Substitutions in an antibody Fv against an E. coli RHS repeat protein

The starting design is an antibody Fv modelled against an RHS repeat domain-containing protein from Escherichia coli, possibly just one domain of it.

Target: KKEHTDGSVTQSQFDAVGRLKTQTDAAGRTTEYSPDVVTGLITRITTPDGRASAFYYNPHSDFPCATEDATGSRKTMTWSRYGQLLSFTNCSGYVTRYDRQLTSATG

Starting Fv: VH: EVQLVESGGGVVQPGGSLRLSCVASGFILGSSSMNWVRQAPGKGLEWVAFVRRGSNEKYYAESVRGRFTISRDDSKNTVFLQMDSLRPEDTAIYYCAKEVFLFLGFGLRSFFFHWGQGTLVTVSS VL: QSALTQPASVSGSPGQSITISCTGTTSDIGLFDNVSWYQQHPGKAPKAIIFDVSQRLSGISNRFSGSKFGNTASLTISGLQAEDEADYYCAAYTDDDRWLFGGGTKVTVL

Predicted complex (target, then binder):
């Protein structure tokens, strides 16, 4: 059985229109999600300890272009047309680029 | 309640054309990325085409590229699939499916949450 | 476009557990956790039951569980019941074809 990085089994709660509301691990700890009421895209994640991260989207994109952690640290991202992360810019402006060929192995 | 209703299927000769429609209700279509997925008789599911929410960004399976065109009219809550140069292997039930995209903090996930009932396309001489 | 490999059929008696495998390449399944499972009863549209390898959607019984090891994702149905008789499809995101489905597995309850 595959588990998340914390080793727990997660239950997910969606509303009728497909907006994710919560996930609960095996210990009963709950992560809260704040979906955009229209798009359903996750704009905020609140971990069980109350820390929150915000996520921002360009118009007409399903992928976040930026995130902001609880300290206000902002990072930006670019994505392939298939939703693979291509670049990541930290709050100091340093860019990490991901080689799409290294994340895609032809079978 | 979310509903997707496909129509426009029928019998057509090879080389012919059909236009499928998918009418959405219970949500704002312009806020959702939409797909067509097909299922040949007695066979499995095959992804066909994708259109990004509120935009002209479109992708196609190689098997239909250049012959099929996906489009949307958000004012009518409708997605279309224009199918040209039809072949017998295009015979299938065509489903309209709403894709959900989730950034979970540790990665991006997506899947087909809502499906229509499908419309049958038969391509035969 | 290549398909993910599933067994054509799996059967079990009521109350038993069964497992459906879904095997792809490293680029289809091994490196990514974007695997979903769909249940399709005869004459009906597919219904999503699991996403992100193992996450059940709302209303899906905890008798359904998903896992992944290497290039193989698995769906396990415990406490098999008559209504579980259906076709099951895995799906994975691919770099070239966006979505790739398995060939489907017919589950029969004896």
């Amino acid at each position: 059985k595959k588990e998340h990085t914390d080793g727990s089994v997660t239950q997910s709660q969606f509303d009728a229109v497909g907006r994710l509301k919560t996930q609960t691990d095996a210990a009963g700890r709950t992560t809260e999600y704040s979906p955009d009421v229209v798009t359903g895209l996750i704009t905020r994640i609140t971990t069980p300890d109350g820390r929150a991260s915000a996520f921002y989207y360009n118009p007409h994109s399903d992928f976040p272009c930026a995130t902001e952690d609880a300290t206000g640290s902002r990072k930006t991202m670019t994505w392939s047309r298939y939703g693979q992360l291509l670049s990541f810019t930290n709050c100091s402006g340093y860019v990490t680029r991901y080689d799409r060929q290294l994340t895609s192995a032809t079978g | 309640e979310v509903q997707l209703v496909e129509s426009g299927g029928g019998v057509v000769q090879p080389g012919g054309s059909l236009r499928l429609s998918c009418v959405a209700s219970g949500f704002i279509l312009g806020s959702s990325s939409m797909n067509w997925v097909r299922q040949a008789p007695g066979k499995g599911l095959e992804w066909v085409a994708f259109v990004r929410r509120g935009s002209n960004e479109k992708y196609y399976a190689e098997s239909v590229r250049g012959r099929f065109t996906i489009s949307r009219d958000d004012s009518k809550n409708t997605v279309f699939l224009q199918m040209d140069s039809l072949r017998p292997e295009d015979t299938a039930i065509y489903y309209c499916a709403k894709e959900v995209f989730l950034f979970l903090g540790f990665g991006l996930r997506s899947f087909f949450f809502h499906w229509g009932q499908g419309t049958l396309v038969t391509v035969s001489s | 476009q290549s398909a993910l490999t599933q067994p054509a059929s799996v059967s079990g008696s009521p109350g038993q557990s069964i497992t459906i495998s879904c095997t792809g390449t490293t680029s289809d399944i091994g490196l990514f956790d974007n695997v979903s499972w769909y249940q399709q009863h005869p004459g009906k549209a597919p219904k999503a039951i699991i996403f992100d390898v193992s996450q059940r959607l709302s209303g899906i019984s905890n008798r359904f569980s998903g896992s992944k090891f290497g290039n193989t994702a698995s769906l396990t149905i415990s406490g098999l019941q008559a209504e579980d008789e259906a076709d099951y499809y895995c799906a994975a995101y691919t770099d070239d074809d966006r979505w790739l489905f398995g060939g489907g597995t017919k589950v029969t309850v004896l």

Heavy- and light-chain residues carry H: and L:, and unprefixed residues belong to the target. Numbering is sequential along each chain. Every structure and outcome here comes from computer prediction, not from a laboratory measurement.

CDR-H3 lays hydrophobic side chains across the target, from Phe14 and Leu20 to Phe63 and Trp79. CDR-H2 meets the loop around Asp62, CDR-L2 sits by Phe14, and CDR-L3 reaches Tyr82 and Gln84. Each round modifies the parent, meaning the best design so far, and is judged against it.

1. H:S31D, H:F50R, L:R56K and L:D95E together are predicted to destabilize the complex severely. In the parent, H:Ser31 hydrogen-bonds to the Val38 backbone and L:Asp95 to Gln84, while H:Phe50 and L:Arg56 only graze the target. The variant cannot be placed reliably, so its new contacts are unknown. Putting a charge beside Val38 or replacing a heavy-chain aromatic with arginine could each be costly. The parent stays.

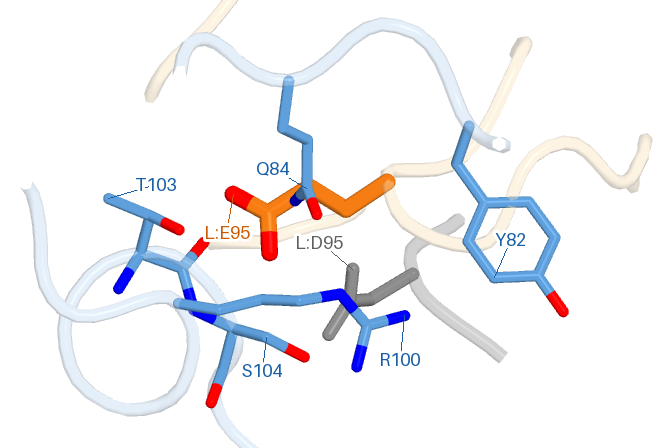
L:D95E near Tyr82 and Gln84, with the variant laid onto the parent's pose; close-ups show old side chains in gray, new ones in orange and target residues in blue. Throughout, dashed lines are the polar contacts of just the one model drawn; the discussion ignores those that don't recur across predictions.

2. With H:G54R and L:R98N, predicted binding is sharply reduced. H:Gly54 makes a backbone hydrogen bond to His60, whereas L:Arg98 merely brushes Arg81 and Tyr82. No dependable pose emerges. Arginine may strain a turn that suits glycine, but the pair does not isolate that effect, and neither substitution is kept.

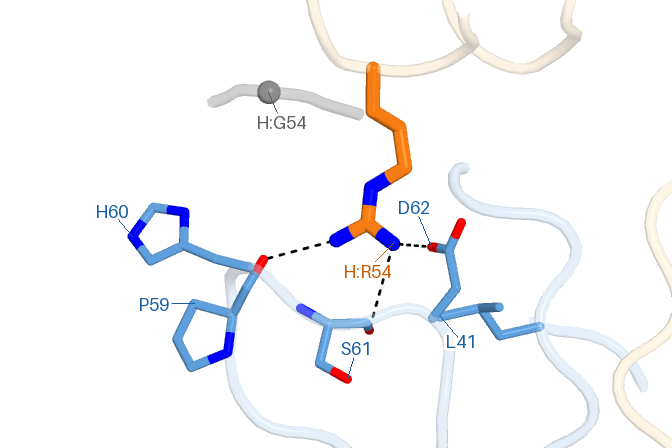
H:G54R beside Pro59, His60 and Asp62.

3. H:H114L plus L:S54D leaves predicted binding essentially unchanged. H:His114 touches Val17 and hydrogen-bonds to the Ala16 backbone; leucine makes no lasting contact. L:Asp54 comes just within reach of His4, Val9 and Thr10, which the serine does not. H:Val2 and H:Phe113 gain contacts around Ala16, perhaps offsetting the lost bond. The parent is retained.

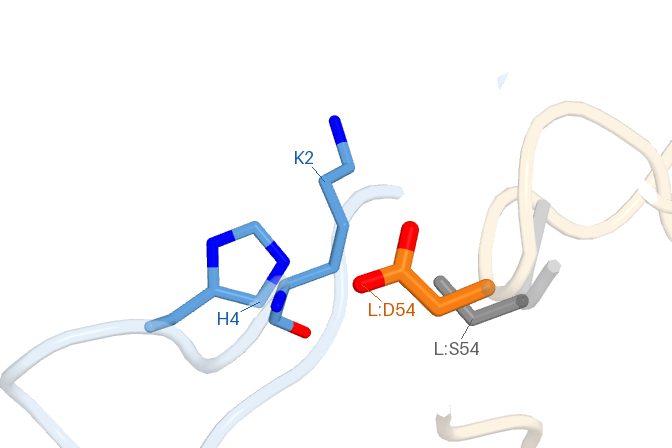
L:S54D near Lys2 and His4.

4. The combination of H:R53L, H:Y59V, L:S27G and L:D95Y underperforms badly in silico and is dropped. Leucine cannot reproduce H:Arg53's salt bridge with Asp62 or its hydrogen bond to the Ser61 backbone. The parent's H:Tyr59 contact with Arg81 and L:Asp95 bond to Gln84 are also at stake, while L:Ser27 lies off the interface. Without a trustworthy pose, the lost salt bridge is only a suspect.

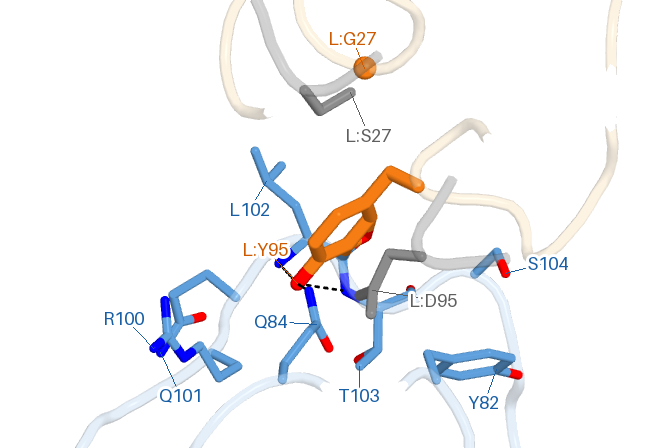
L:D95Y and L:S27G, shown with Tyr82, Gln84 and Gln101.

5. H:R53L, now with H:F101L, H:F111D and H:H114F, is predicted to be very damaging. Besides removing the same salt bridge, this set shrinks H:Phe101, which rests against Asp62 and Phe63, and puts a carboxylate where H:Phe111 meets Phe14. It also replaces the histidine that bonds to Ala16. Burying charge against an aromatic ring is usually expensive, though the variant has no reliable pose to confirm this. It is discarded.

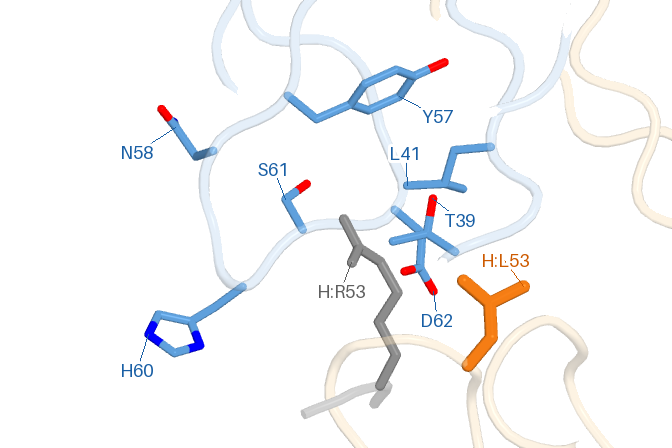
H:R53L among Thr39, Ser61 and Asp62.

6. H:R52D, H:G54H, H:F101K and L:Q55T are predicted to destabilize the complex. H:Arg52 forms a salt bridge with Asp62, lies against Phe63 and hydrogen-bonds to the Arg81 backbone; aspartate keeps none of this. H:Lys101 pairs with Asp62 instead, giving up the phenylalanine's contact with Phe63. H:His54 touches His60 and bonds to the Pro59 backbone, and L:Thr55 meets Ser12 rather than Thr10. The pose shifts, and H:Leu102 loses Ile42. The new salt bridge may compensate in part, but the parent stays ahead.

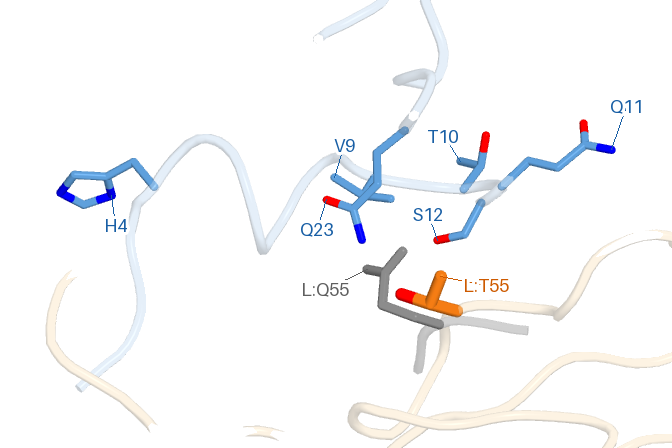
L:Q55T near Thr10 and Ser12.

7. Pairing H:S31Y with L:L57F greatly reduces predicted binding, and the pair is set aside. H:Ser31 fits against Val38 and Thr39, and L:Leu57 against Phe14. Both positions receive larger aromatic side chains, so crowding is plausible, but the modelled placement is too uncertain to show where.

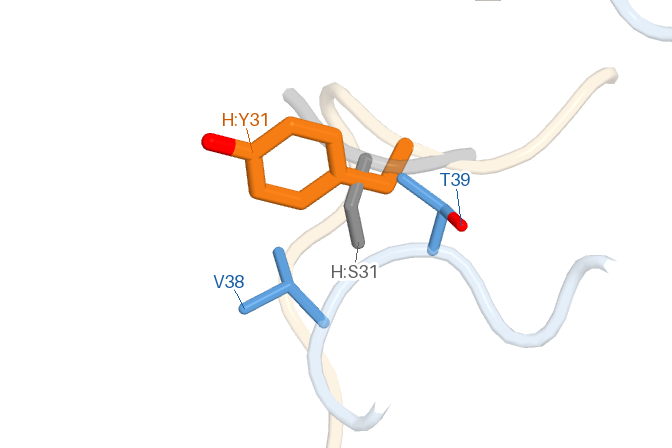
H:S31Y beside Val38 and Thr39.

8. L:F51Y and L:D96L are predicted to be tolerated, with no real gain. L:Tyr51 keeps the phenylalanine's contacts with Ser12 and Phe14, and its hydroxyl allows hydrogen bonds to Ser12 and Gln23. L:Leu96 reaches Thr103 and Ser104, where the aspartate only skims Tyr82. Exposed hydrogen bonds often just replace bonds to water, which may be why these additions earn so little. The parent is unchanged.

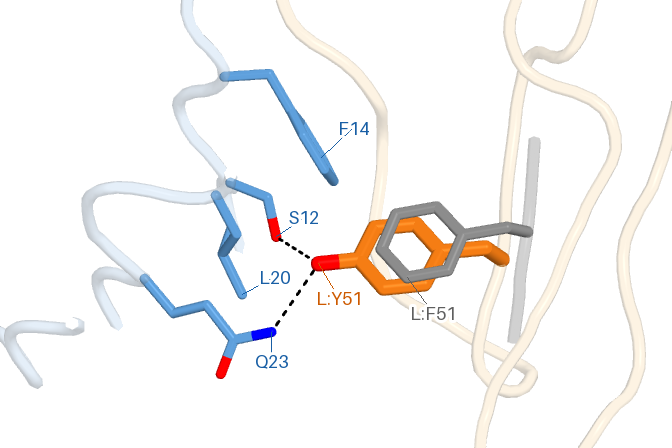
L:F51Y with Ser12, Phe14 and Gln23.

9. A variant carrying H:L102N and L:L31V underperforms by a wide margin in silico. H:Leu102 nestles among Phe14, Leu20 and Ile42, a hydrophobic patch that offers an asparagine amide little to bond with. L:Leu31 hardly reaches Thr103, making the heavy-chain substitution the likelier cause, although no convincing pose is available to check. Neither goes forward.

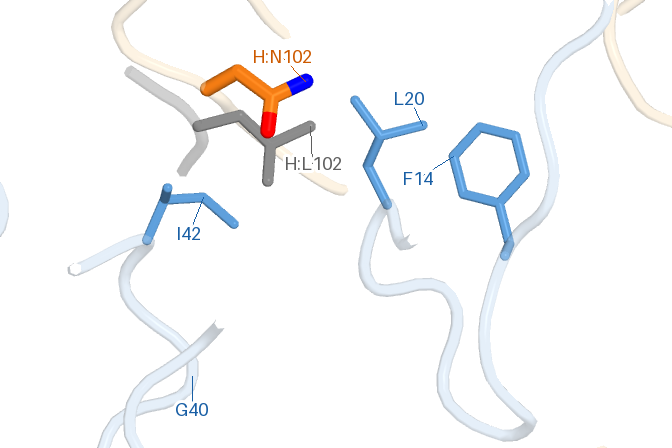
H:L102N among Phe14, Leu20 and Ile42.

10. H:R52E with L:F32L is predicted to be highly damaging and is not kept. Glutamate would put a negative charge where arginine pairs with Asp62, and leucine removes the ring that L:Phe32 sets against Thr103. The complex no longer models with confidence; charge repulsion is a reasonable guess at why.

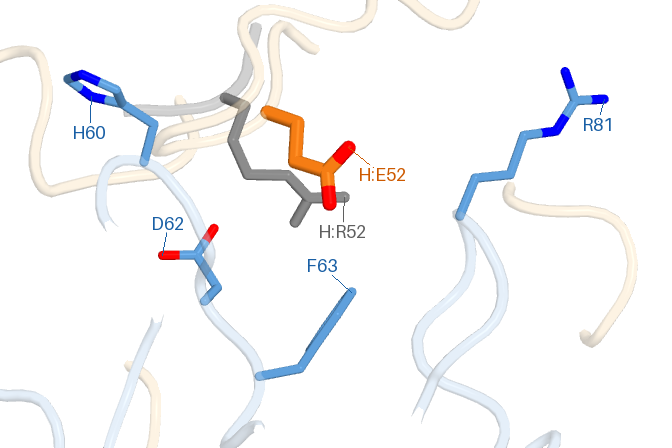
H:R52E near Asp62, Phe63 and Arg81, with the variant laid onto the parent's pose.

11. With L:T94D and L:D96E, predicted binding is improved. Position L:94 makes no persistent target contact before or after, and L:Glu96 skims Tyr82 just as the aspartate does. The only addition is L:Leu31 touching Ala105, so the contacts do not really explain the gain. This variant becomes the parent.

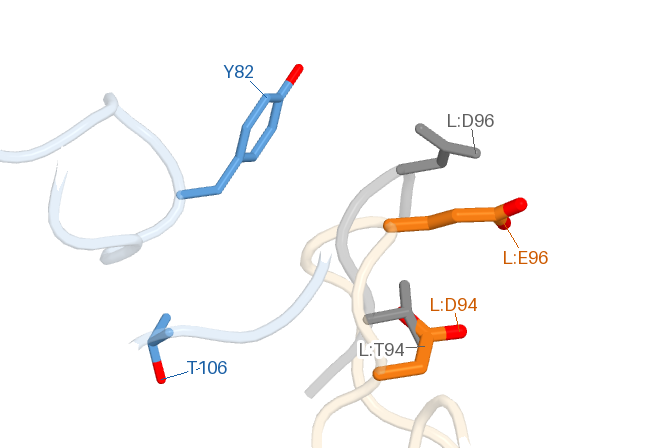
L:D96E and L:T94D, shown with Tyr82 and Thr106.

12. L:Y93W and L:R98F are predicted to stabilize the complex. In the current parent, L:Tyr93 only grazes Tyr82 and L:Arg98 has no consistent contact. Both new rings settle against Tyr82, suggesting that this tyrosine favors aromatic neighbors. L:Phe32 also gains Gln84, H:Arg53 adds packing with Asp62, and H:Ser31 bonds to the Val38 backbone, while L:Gln55 loses its packing with Thr10. Both substitutions carry forward and share the credit.

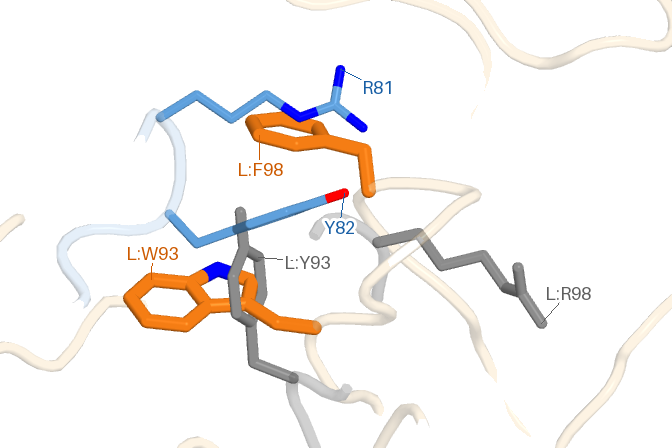
L:R98F and L:Y93W beside Arg81 and Tyr82.

13. Introducing H:R52Y and L:Q55D is predicted to destabilize the complex heavily. Tyrosine could in principle lie against Phe63, but it cannot replace arginine's salt bridge with Asp62. L:Gln55 is by now only loosely near Thr10, Ser12 and Gln23, so suspicion falls mainly on H:52. The variant yields no credible pose, and the parent stands.

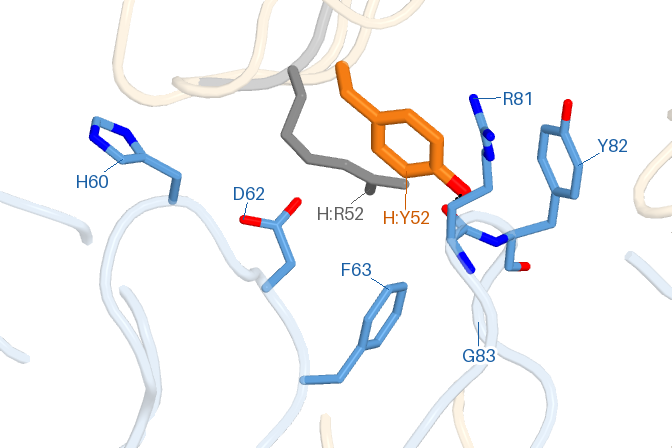
H:R52Y near Asp62, Phe63 and Arg81.

14. After H:V100I and H:L108G, predicted binding is drastically reduced. H:Val100 scarcely reaches Gly18, while H:Leu108 covers Phe63 and Gly83. Glycine removes that hydrophobic cover and may loosen CDR-H3, though this is inference, since the variant's placement is unresolved. The pair is rejected.

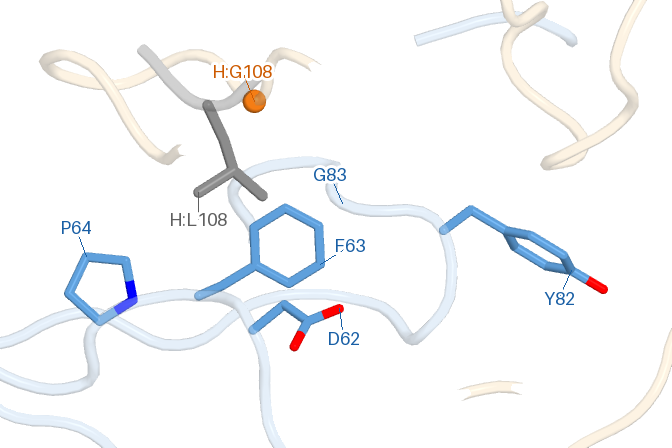
H:L108G beside Phe63 and Gly83.

15. H:R52T combined with H:L104M falls far short of the parent in silico. Threonine is short and uncharged, so it cannot stand in for arginine at Asp62. Methionine is a milder change from H:Leu104, which leans on Tyr33, but with no reliable pose its share is unknown. Neither is kept.

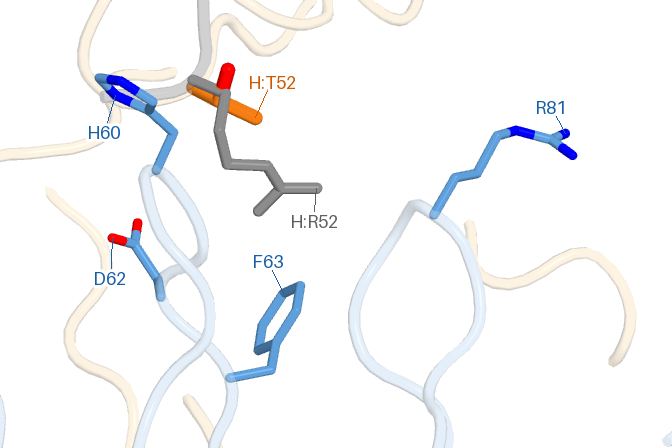
H:R52T near Asp62 and Phe63.

16. H:E99Q, H:L108V, L:L57F and L:D95L are together predicted to be advantageous. L:Leu95 keeps the aspartate's backbone hydrogen bond to Tyr82 and adds nonpolar contact with Tyr82 and Gln101. H:Val108 still covers Phe63 and Gly83, L:Phe57 still meets Phe14, and H:99 remains out of contact. The pose shifts: H:Arg53 gains Leu41 and Pro59, and H:His114 bonds to the Val17 backbone, while H:Ser31 leaves Val38 and H:Gly54 loses its bond to His60. Leucine at L:95 offers the most direct explanation, but is not tested alone. L:L57F evidently fits here, hinting that round 7's loss comes from H:S31Y or the different background. All four enter the parent.

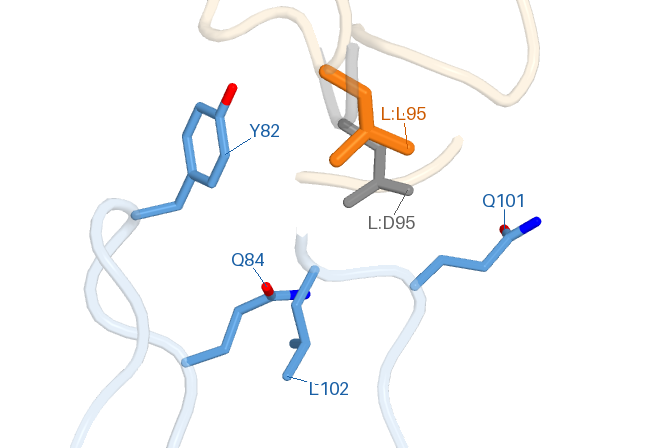
L:D95L with Tyr82, Gln84 and Gln101.

17. H:R52K and L:F32W are predicted to be strongly damaging. L:Trp32 retains the phenylalanine's contacts with Tyr82 and Gln84. H:Lys52, however, only brushes His60, Ser61 and Asp62, losing the salt bridge, the Phe63 contact and the bond to the Arg81 backbone. H:Ser33 also loses its bond to Asp62 and H:Arg53 lets go of Leu41 and Asn58, though it gains His60 and H:Ser31 returns to Val38. Positive charge alone seems insufficient; arginine's reach and flat, hydrogen-bonding guanidinium group probably matter too. The parent stays.

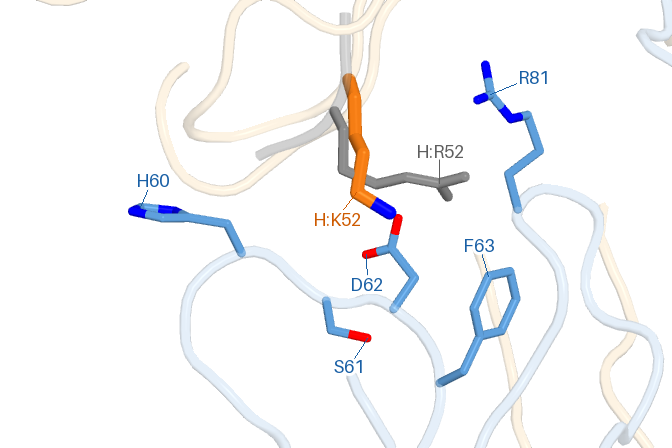
H:R52K near Ser61, Asp62 and Phe63.

The best design overall is the one from round 16. It far outperforms the start in silico and has a confidently modelled interface. It carries H:E99Q, H:L108V, L:L57F, L:Y93W, L:T94D, L:D95L, L:D96E and L:R98F.

Final Fv: VH: EVQLVESGGGVVQPGGSLRLSCVASGFILGSSSMNWVRQAPGKGLEWVAFVRRGSNEKYYAESVRGRFTISRDDSKNTVFLQMDSLRPEDTAIYYCAKQVFLFLGFGVRSFFFHWGQGTLVTVSS VL: QSALTQPASVSGSPGQSITISCTGTTSDIGLFDNVSWYQQHPGKAPKAIIFDVSQRFSGISNRFSGSKFGNTASLTISGLQAEDEADYYCAAWDLEDFWLFGGGTKVTVL

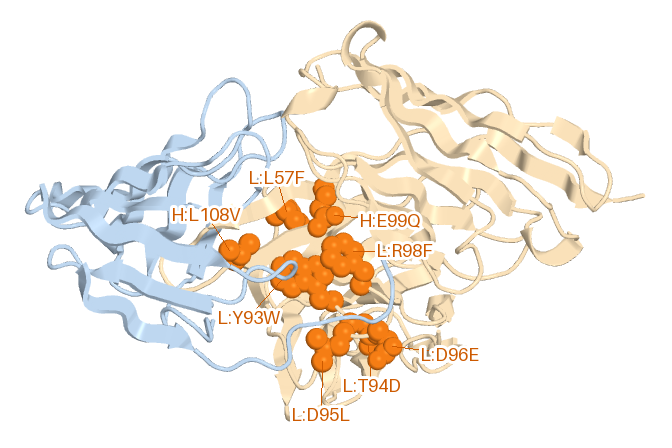
The whole final complex, with the target pale blue, the binder pale orange and side chains that differ from the start as orange spheres.

For this target, the predictions favor arginines at H:52 and H:53 engaging Asp62, supported by a hydrogen bond from H:Ser33. Every variant replacing either arginine fares worse, although each also carries other substitutions. They favor a hydrophobic CDR-H3 as well: H:Phe101 at Phe63, H:Leu102 at Leu20 and Ile42, H:Phe103 at Phe55, Pro64 and Trp79, H:Leu104 at Tyr33, and leucine or valine at H:108. On the light chain, Phe14 suits nonpolar partners at L:51 and L:57, and Tyr82 is best served by aromatics at L:93 and L:98 with leucine at L:95.

The predictions argue against acidic residues facing Asp62, lysine as a stand-in at H:52, and polar residues or glycine at the hydrophobic CDR-H3 contacts. Large or charged residues at H:31 also look risky, and extra hydrogen bonds at the rim bring no assured gain in predicted binding.